User: How can an antibody grip a site where charged and polar side chains lie among hydrophobic ones and exposed strand backbone? The target is the transcriptional antiterminator Rof from Paraglaciecola.

Target: MKCAEQDYIEIACLYKMPIILTLRHGDNVKGVAKDTVYDKHKRECIVLESSTGELSVALTLIQSMQAQEANPHFSLIHFSQ

Starting Fv: VH: EVQLVQSGAEVKKPGSSVKVSCKASGYTFTSHILHWVRQAPGQGLEWIGEIKPKDGTANYNQKFKDRATLTVDKSTSTAYMELSSLRSEDTAVYYCARFDLNSETFDLKMIWGQGTLVTVSS VL: DIQMTQSPSSVSASVGDRVTITCKASQGIDGDLAWYQQKPGKSPKLLIYAGISLLSGVPSRFSDSGSGTDFTLTISSLQPEDFATYFCQQFYKNTGTFGGGTKVEIK

Backbone model:
């Protein structure tokens, strides 16, 4: 993941943006970007929050991130691997 | 609902080939990677490979690379696994499967086809 | 291909016991590991997929750890529903080989 791509993850978390992640295996998930954490395998993850709970996703498993609402930072980011 | 329905059981002689089908429904066929896994009676799991239906790109376990071929037919939403030069140790239940992450509950699971028993006997 | 060596092949344990299952990869896999539970006559059930975790999705008695080539699944206090066969799987760089399995049996 490039530094610029990682900056958008940090921005989403900073502003608690509602986002949609498309995962590499094919599923979409949506929630509010909450924070970044490291998992038990020392991989950086984004934490999404929804009404049903929280989901941690390693950044390497994310194909794209879409903003659910207009904002000055991004609309759709595709992540390189 | 997402379903993976496989072709029926087959009995094959050593040296022949088998082609197992996996018909997908309940989702956009090109959106998810499909995996092929087998399990011999009383034995562990073996990953055969995976295929991206969008472009037909396949990745194989090296053990099967020279004998296995994964393909898709997008017009029928069907994936195929062909295994050639069959031996008795190829007797197993063959599964297609995909990952499923529920966007409402955040539950991650595998959805499995019902399995196809392939018996290789002389 | 990345080979996964899983040990032990079986373990006899009682309800309440701590059970530890190990998998060794033939090379580094960057933590790309999954764990499955399988009961007789059933399809395998995904327990842990590294890099995707749910705070409420896996019983707290299940945990995994490891890095490099060495990984463990721990059941901190075995329950009656946990008697099953467990498999690890690596998914490094679009590969997916399984370990040989560990059968957890009642003592």
């Amino acid at each position: 993941m490039k530094c610029a791509e990682q900056d958008y993850i940090e921005i989403a978390c900073l502003y608690k943006m509602p986002i949609i992640l498309t995962l590499r295996h094919g599923d979409n998930v949506k929630g509010v970007a909450k924070d970044t954490v490291y998992d038990k395998h020392k991989r950086e993850c984004i934490v999404l929050e929804s009404s049903t709970g929280e989901l941690s996703v390693a950044l390497t498993l994310i194909q794209s991130m879409q903003a659910q609402e207009a904002n000055p930072h991004f609309s759709l980011i595709h992540f390189s691997q | 609902e997402v379903q993976l329905v496989q072709s029926g059981a087959e009995v094959k002689k050593p040296g022949s080939s088998v082609k197992v089908s996996c018909k997908a429904s309940g989702y956009t066929f090109t959106s998810h990677i499909l995996h092929w896994v087998r399990q011999a009676p009383g034995q562990g799991l073996e990953w055969i490979g995976e295929i991206k239906p969008k472009d037909g790109t396949a990745n194989y376990n090296q053990k099967f690379k020279d004998r296995a071929t994964l393909t898709v037919d997008k017009s029928t939403s069907t994936a195929y696994m062909e295994l050639s030069s069959l031996r008795s140790e190829d007797t197993a239940v063959y599964y297609c499967a995909r990952f499923d992450l529920n966007s409402e509950t955040f539950d991650l699971k595998m959805i499995w086809g019902q399995g196809t028993l392939v018996t290789v006997s002389s | 291909d990345i080979q996964m060596t899983q040990s032990p092949s079986s373990v006899s344990a009682s309800v309440g016991d701590r059970v530890t299952i190990t998998c060794k990869a033939s090379q580094g896999i960057d933590g790309d590991l999954a764990w499955y539970q399988q009961k007789p006559g059933k399809s395998p059930k995904l327990l842990i997929y590294a890099g995707i975790s749910l705070l409420s999705g896996v019983p707290s008695r299940f945990s995994d750890s490891g890095s490099g080539t060495d990984f463990t699944l721990t059941i901190s206090s075995l329950q009656p529903e946990d008697f099953a066969t467990y498999f690890c799987q690596q998914f490094y760089k679009n590969t997916g080989t399984f370990g040989g399995g560990t059968k957890v049996e009642i003592k």

Reply: It has to cover nonpolar surface while giving buried polar groups partners. All structures and binding changes here are computed, not measured. Numbering is sequential along each chain; antibody residues are marked VH or VL, and the rest are Rof's. Each step is compared with the parent sequence, the best design so far.

User: What does aspartate in place of VH Glu104 do?

Reply: The glutamate has a backbone-mediated hydrogen bond with Thr52. Predicted binding is essentially unchanged, so the parent sequence stays. Aspartate keeps that bond, suggesting that side-chain length matters little here.

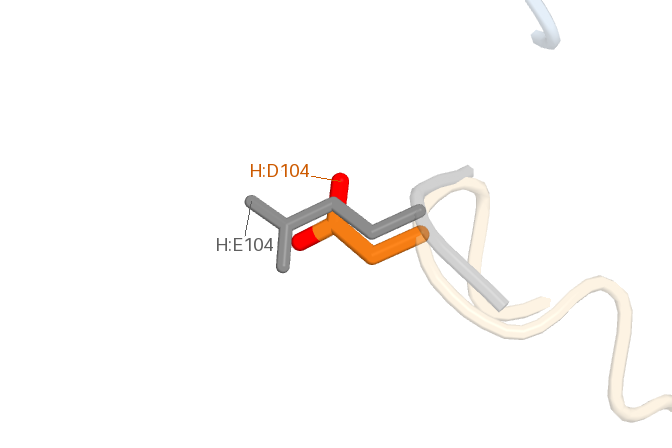
Aspartate (orange) in place of VH Glu104 (gray), with no target residue (blue elsewhere) near enough to draw. The close-ups each come from a single predicted structure, whose polar contacts are dashed; the text goes by what most predictions agree on, which may be fewer bonds.

User: And tyrosine in place of VL Ser53?

Reply: This CDR-L2 serine pairs backbone to backbone with Ser56. Predicted binding holds level, and serine stays. Tyrosine keeps the pairing, hydrogen-bonds to Asp39 and lies against Asp39, Cys45 and Ser56, without evident benefit.

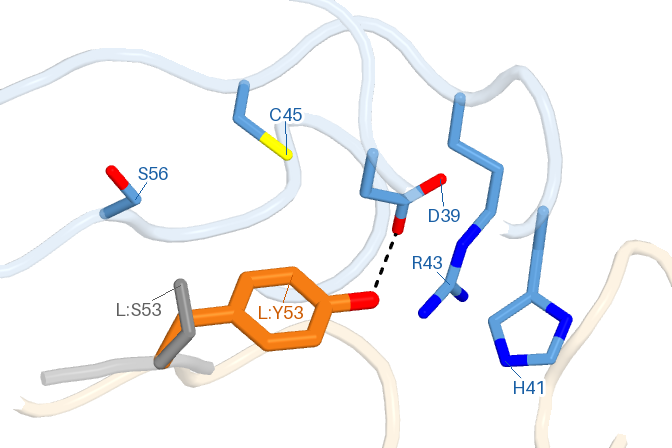
Tyrosine in place of VL Ser53, with Rof's Asp39, Cys45 and Ser56.

User: Asparagine in place of VL Ser53?

Reply: Serine again offers just its backbone bond to Ser56. The mutation is predicted to be neutral and is not kept. That bond survives, probably because it needs no particular side chain.

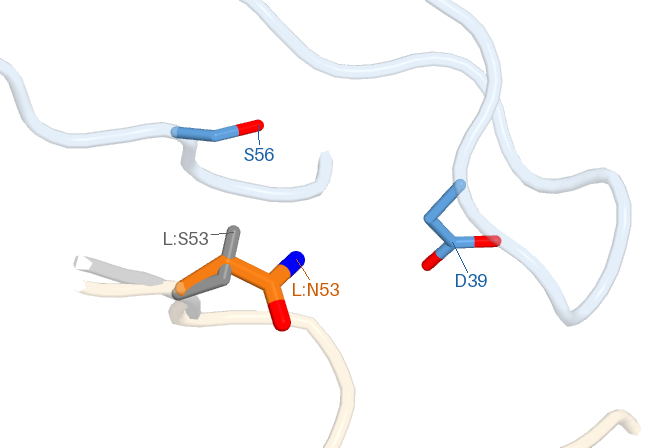
Asparagine in place of VL Ser53, with Rof's Asp39 and Ser56.

User: What about histidine in place of VH Leu101?

Reply: This CDR-H3 leucine rests against Asp27 and Val29, with a backbone hydrogen bond to Asp27. Histidine is predicted to diminish binding sharply and is dropped. No reliable pose emerges; a polar ring may suit the surface around Val29 poorly.

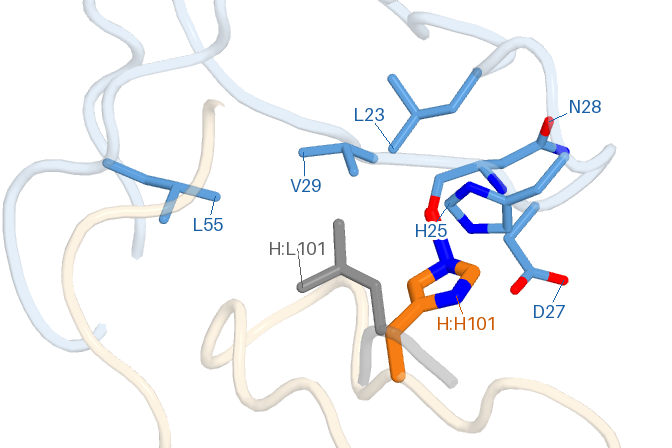
Histidine in place of VH Leu101, with Rof's Asp27, Val29 and Leu55.

User: Methionine in place of VL Gly51?

Reply: Glycine makes only a backbone bond with Ala58. Methionine is predicted to boost binding and joins the parent sequence. It keeps the bond and nestles against Arg43, Ala58, Thr60 and Leu61, plausibly filling space that glycine leaves empty. VL Asp32 also switches its salt bridge from Arg43 to Arg24.

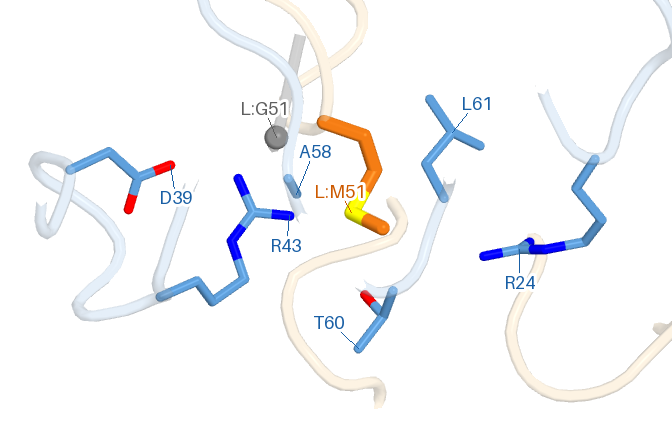
Methionine in place of VL Gly51, with Rof's Arg43, Ala58, Thr60 and Leu61.

User: Suppose we combine lysine in place of VH Ser31, threonine in place of VH His32 and phenylalanine in place of VL Tyr49?

Reply: The serine grazes His25 and Gly26, the histidine contacts Gly26 and hydrogen-bonds to Asp27, and the tyrosine touches Leu61. Together the mutations are predicted to diminish binding greatly, so none is kept. Lysine makes little contact, threonine retains packing without the hydrogen bonds, and phenylalanine still meets Leu61. No single cause can be isolated.

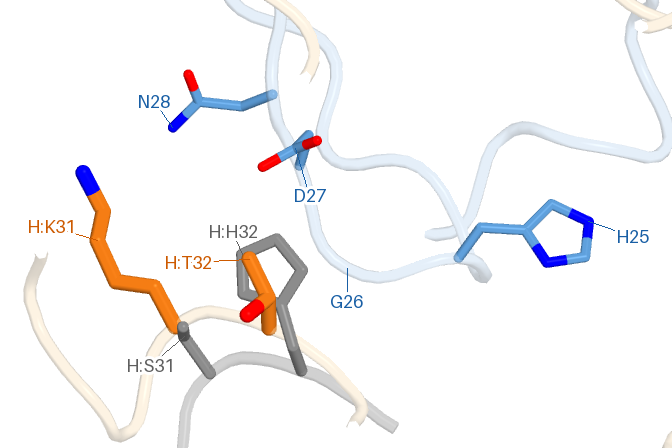
Lysine in place of VH Ser31 and threonine in place of VH His32, with Rof's Gly26, Asp27 and Asn28.

User: Asparagine in place of VL Met51?

Reply: Methionine touches Arg43, Ala58, Thr60 and Leu61. This step is predicted to diminish binding steeply, so methionine stays. Asparagine hydrogen-bonds to Asp39, which apparently cannot repay the loss of that packing and the Ala58 backbone bond.

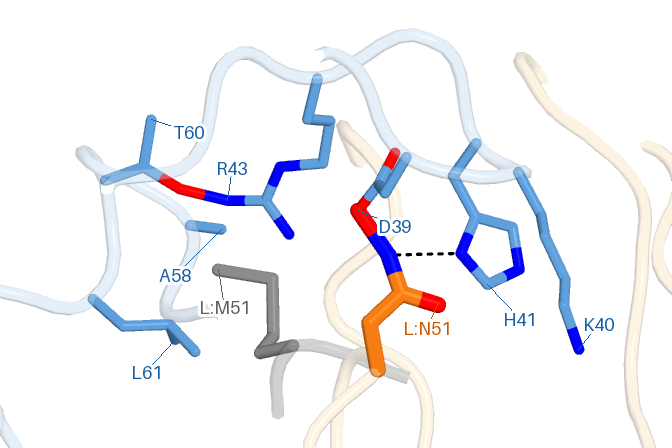
Asparagine in place of VL Met51, with Rof's Asp39, Ala58 and Leu61.

User: How does asparagine in place of VL Ser53 fare in this parent sequence?

Reply: Serine still pairs with Ser56. Now the mutation is predicted to diminish binding, and it is set aside. Asparagine keeps the pairing and adds a bond to Asp39, while VL Ala50 loses contact with His41. Its earlier neutrality suggests that the effect depends on nearby VL Met51.

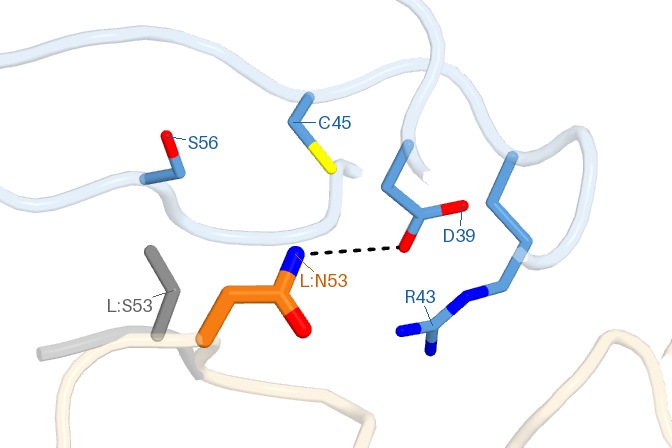
Asparagine in place of VL Ser53, with Rof's Asp39, Arg43 and Ser56.

User: Isoleucine in place of VL Met51?

Reply: Methionine combines its packing with the Ala58 backbone bond. Isoleucine is predicted to diminish binding and is not adopted. It reaches Arg43, Ala58 and Leu61 but loses Thr60 and that bond, perhaps because it branches so near the backbone.

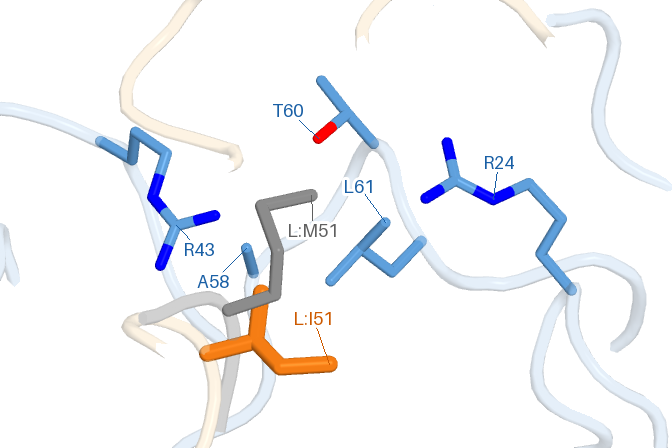
Isoleucine in place of VL Met51, with Rof's Arg43, Ala58, Thr60 and Leu61.

User: And histidine in place of VL Met51?

Reply: The same patch, Arg43, Ala58, Thr60 and Leu61, is involved. Histidine is predicted to diminish binding severely, leaving methionine in place. It hydrogen-bonds to Arg43 and keeps much of the packing, but also loses Thr60 and the Ala58 bond. A rigid polar ring seems to fit less well than a flexible nonpolar chain.

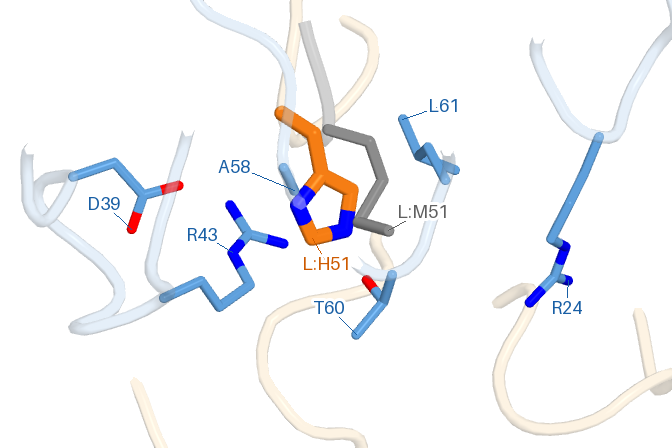
Histidine in place of VL Met51, with Rof's Arg43, Ala58 and Leu61.

User: Phenylalanine in place of VH His32?

Reply: This CDR-H1 histidine sits against Gly26 and Asp27, bonding to the latter's side chain and backbone. Phenylalanine is predicted to boost binding and is carried forward. It keeps the packing without those bonds, while VL Leu55 gains contacts with Val47, Glu54 and Ser56. The benefit may therefore be partly indirect.

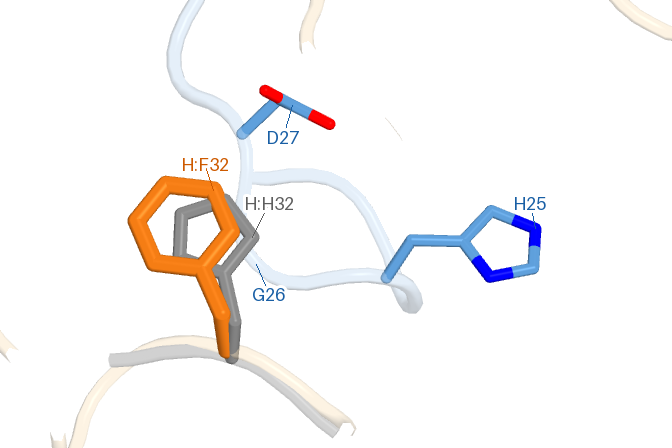
Phenylalanine in place of VH His32, with Rof's His25, Gly26 and Asp27.

User: What about histidine in place of VH Phe32, aspartate in place of VH Glu104 and glutamine in place of VL Leu55?

Reply: Phenylalanine touches Gly26 and Asp27, glutamate bonds with Thr52, and leucine contacts Val47, Glu54 and Ser56. The trio is predicted to boost binding and enters the parent sequence. Histidine regains its Asp27 bonds, aspartate keeps Thr52, and glutamine only brushes Gly53 and Glu54. VH Leu101 and VH Ser103 gain packing against Rof's Leu55 and Val29, respectively, which may help, but no one mutation can take the credit.

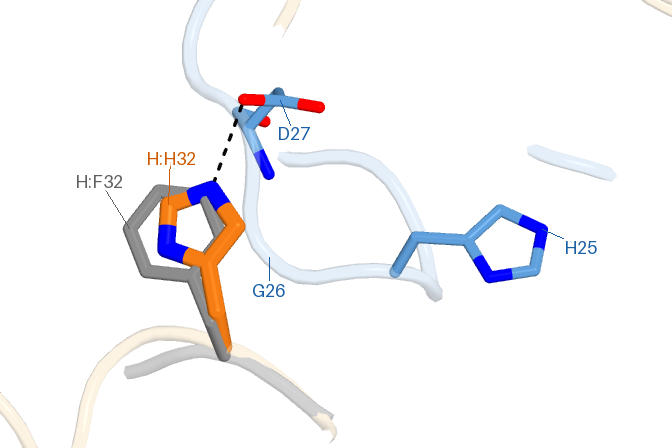
Histidine in place of VH Phe32, with Rof's His25, Gly26 and Asp27.

User: Valine in place of VL Tyr49?

Reply: This framework tyrosine lies against His25 and Leu61 and hydrogen-bonds to His25. Valine is predicted to diminish binding greatly, so tyrosine stays. The complex cannot be modelled with confidence; valine is probably too short to span both partners.

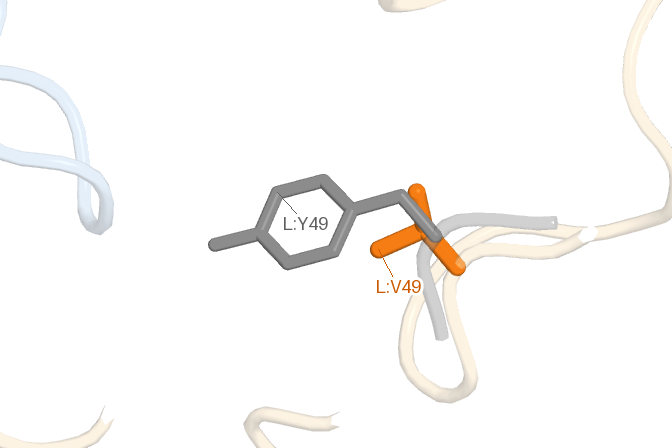
Valine in place of VL Tyr49, with no target residue near enough to draw.

User: Valine in place of VL Ile52?

Reply: Isoleucine bridges Rof's Leu55 and Leu61. Removing one carbon is predicted to diminish binding sharply, and isoleucine remains. Valine touches Thr60 instead, and VL Leu54 loses Rof's Leu55, suggesting that this hydrophobic cluster needs isoleucine's reach.

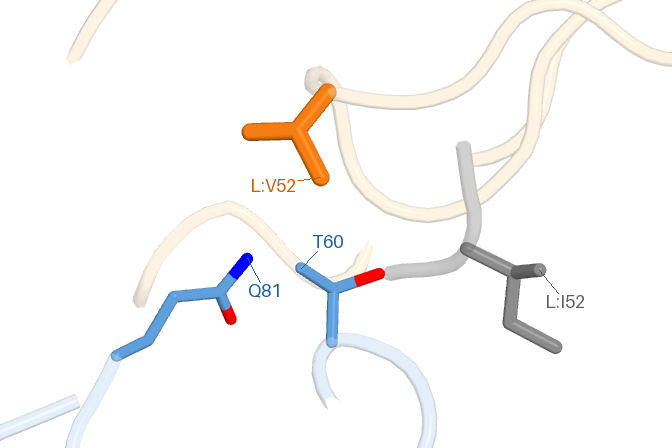
Valine in place of VL Ile52, with Rof's Thr60 and Gln81.

User: Threonine in place of VH His32, lysine in place of VH Leu101 and threonine in place of VL Ile52?

Reply: Histidine bonds to Asp27, while the leucine and isoleucine together cover Rof's Val29, Leu55 and Leu61. The set is predicted to diminish binding heavily and is discarded. There is no dependable pose, though polar groups on that nonpolar surface are a plausible cause.

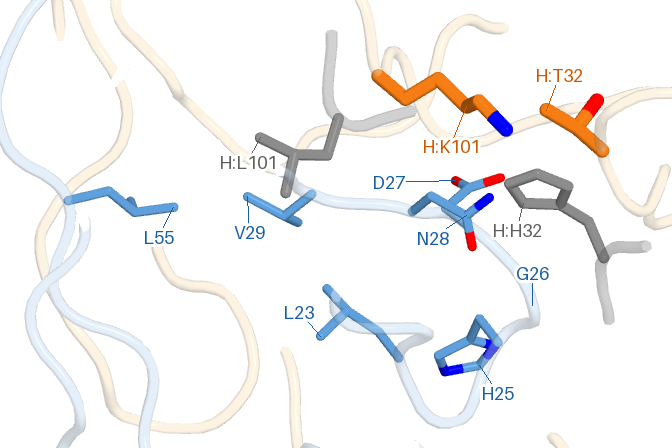
Threonine in place of VH His32 and lysine in place of VH Leu101, with Rof's Asp27, Val29 and Leu55.

User: Leucine in place of VH Ile33, tryptophan in place of VH Ser103 and phenylalanine in place of VL Asp30?

Reply: Isoleucine pairs with His25's backbone, serine touches Val29 and bonds to Lys30, and aspartate bonds to Arg43 and Thr60. This step is predicted to diminish binding greatly and is not kept. The new contacts are uncertain; added bulk or lost hydrogen bonds could be responsible.

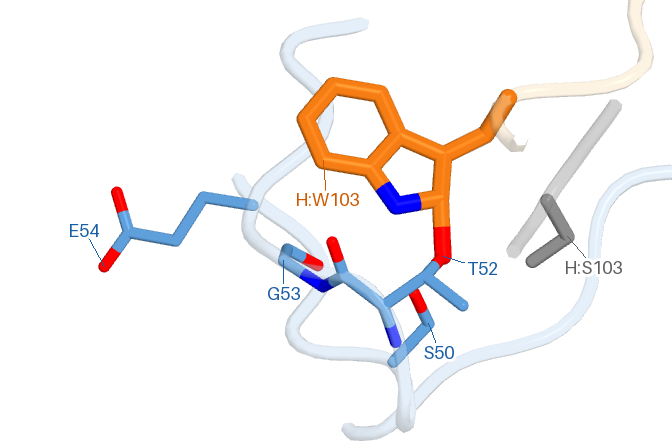
Tryptophan in place of VH Ser103, with Rof's Ser50, Thr52, Gly53 and Glu54.

User: Glutamate in place of VH Asp100, aspartate in place of VL Ile52 and methionine in place of VL Ser53?

Reply: VH Asp100 lies near the like-charged Asp27, isoleucine contacts Rof's Leu55 and Leu61, and serine pairs with Ser56. The combination is predicted to diminish binding severely, so the parent sequence stands. No trustworthy pose results. A charge between two leucines is suspect, but its effect is not isolated.

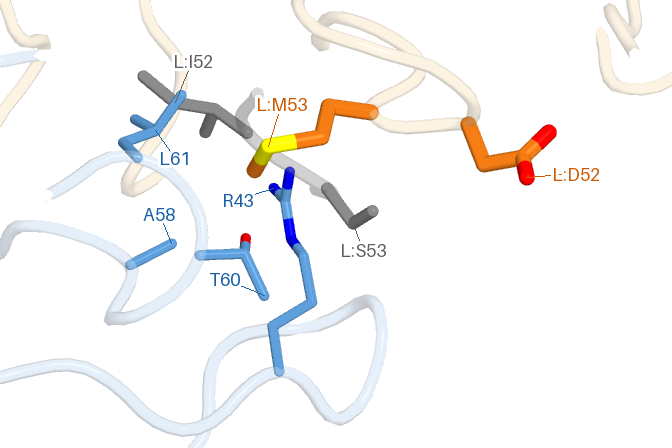
Aspartate in place of VL Ile52 and methionine in place of VL Ser53, with Rof's Arg43, Ala58, Thr60 and Leu61.

User: Which design comes out best, and what does Rof want from a binder?

Reply: The best design is: VH: EVQLVQSGAEVKKPGSSVKVSCKASGYTFTSHILHWVRQAPGQGLEWIGEIKPKDGTANYNQKFKDRATLTVDKSTSTAYMELSSLRSEDTAVYYCARFDLNSDTFDLKMIWGQGTLVTVSS VL: DIQMTQSPSSVSASVGDRVTITCKASQGIDGDLAWYQQKPGKSPKLLIYAMISLQSGVPSRFSDSGSGTDFTLTISSLQPEDFATYFCQQFYKNTGTFGGGTKVEIK

It carries methionine in place of VL Gly51, glutamine in place of VL Leu55 and aspartate in place of VH Glu104, together predicted to boost binding greatly over the start.

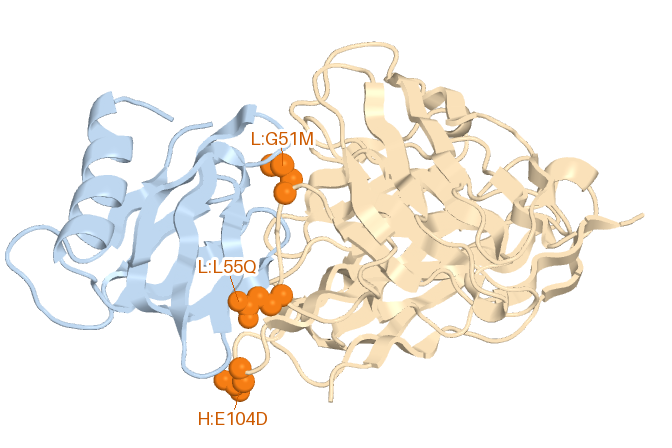
The final complex, with Rof pale blue, the antibody pale orange and the changed side chains as orange spheres.

The predictions favor a CDR-L2 that pairs its backbone with Ser56 and Ala58 while covering the nearby leucines, using flexible methionine at VL 51 and isoleucine at VL 52. They also favor VL Tyr49 spanning His25 and Leu61, and hydrophobic VH Leu101 alongside VH Phe106 on Rof's Val29 and Leu55. A ring at VH 32, either histidine or phenylalanine, suits Gly26 and Asp27.

They argue against shortening VL Tyr49 or VL Ile52, or putting polar side chains at VL 51 or VH 101. Extra hydrogen bonds to Asp39 bring no predicted gain.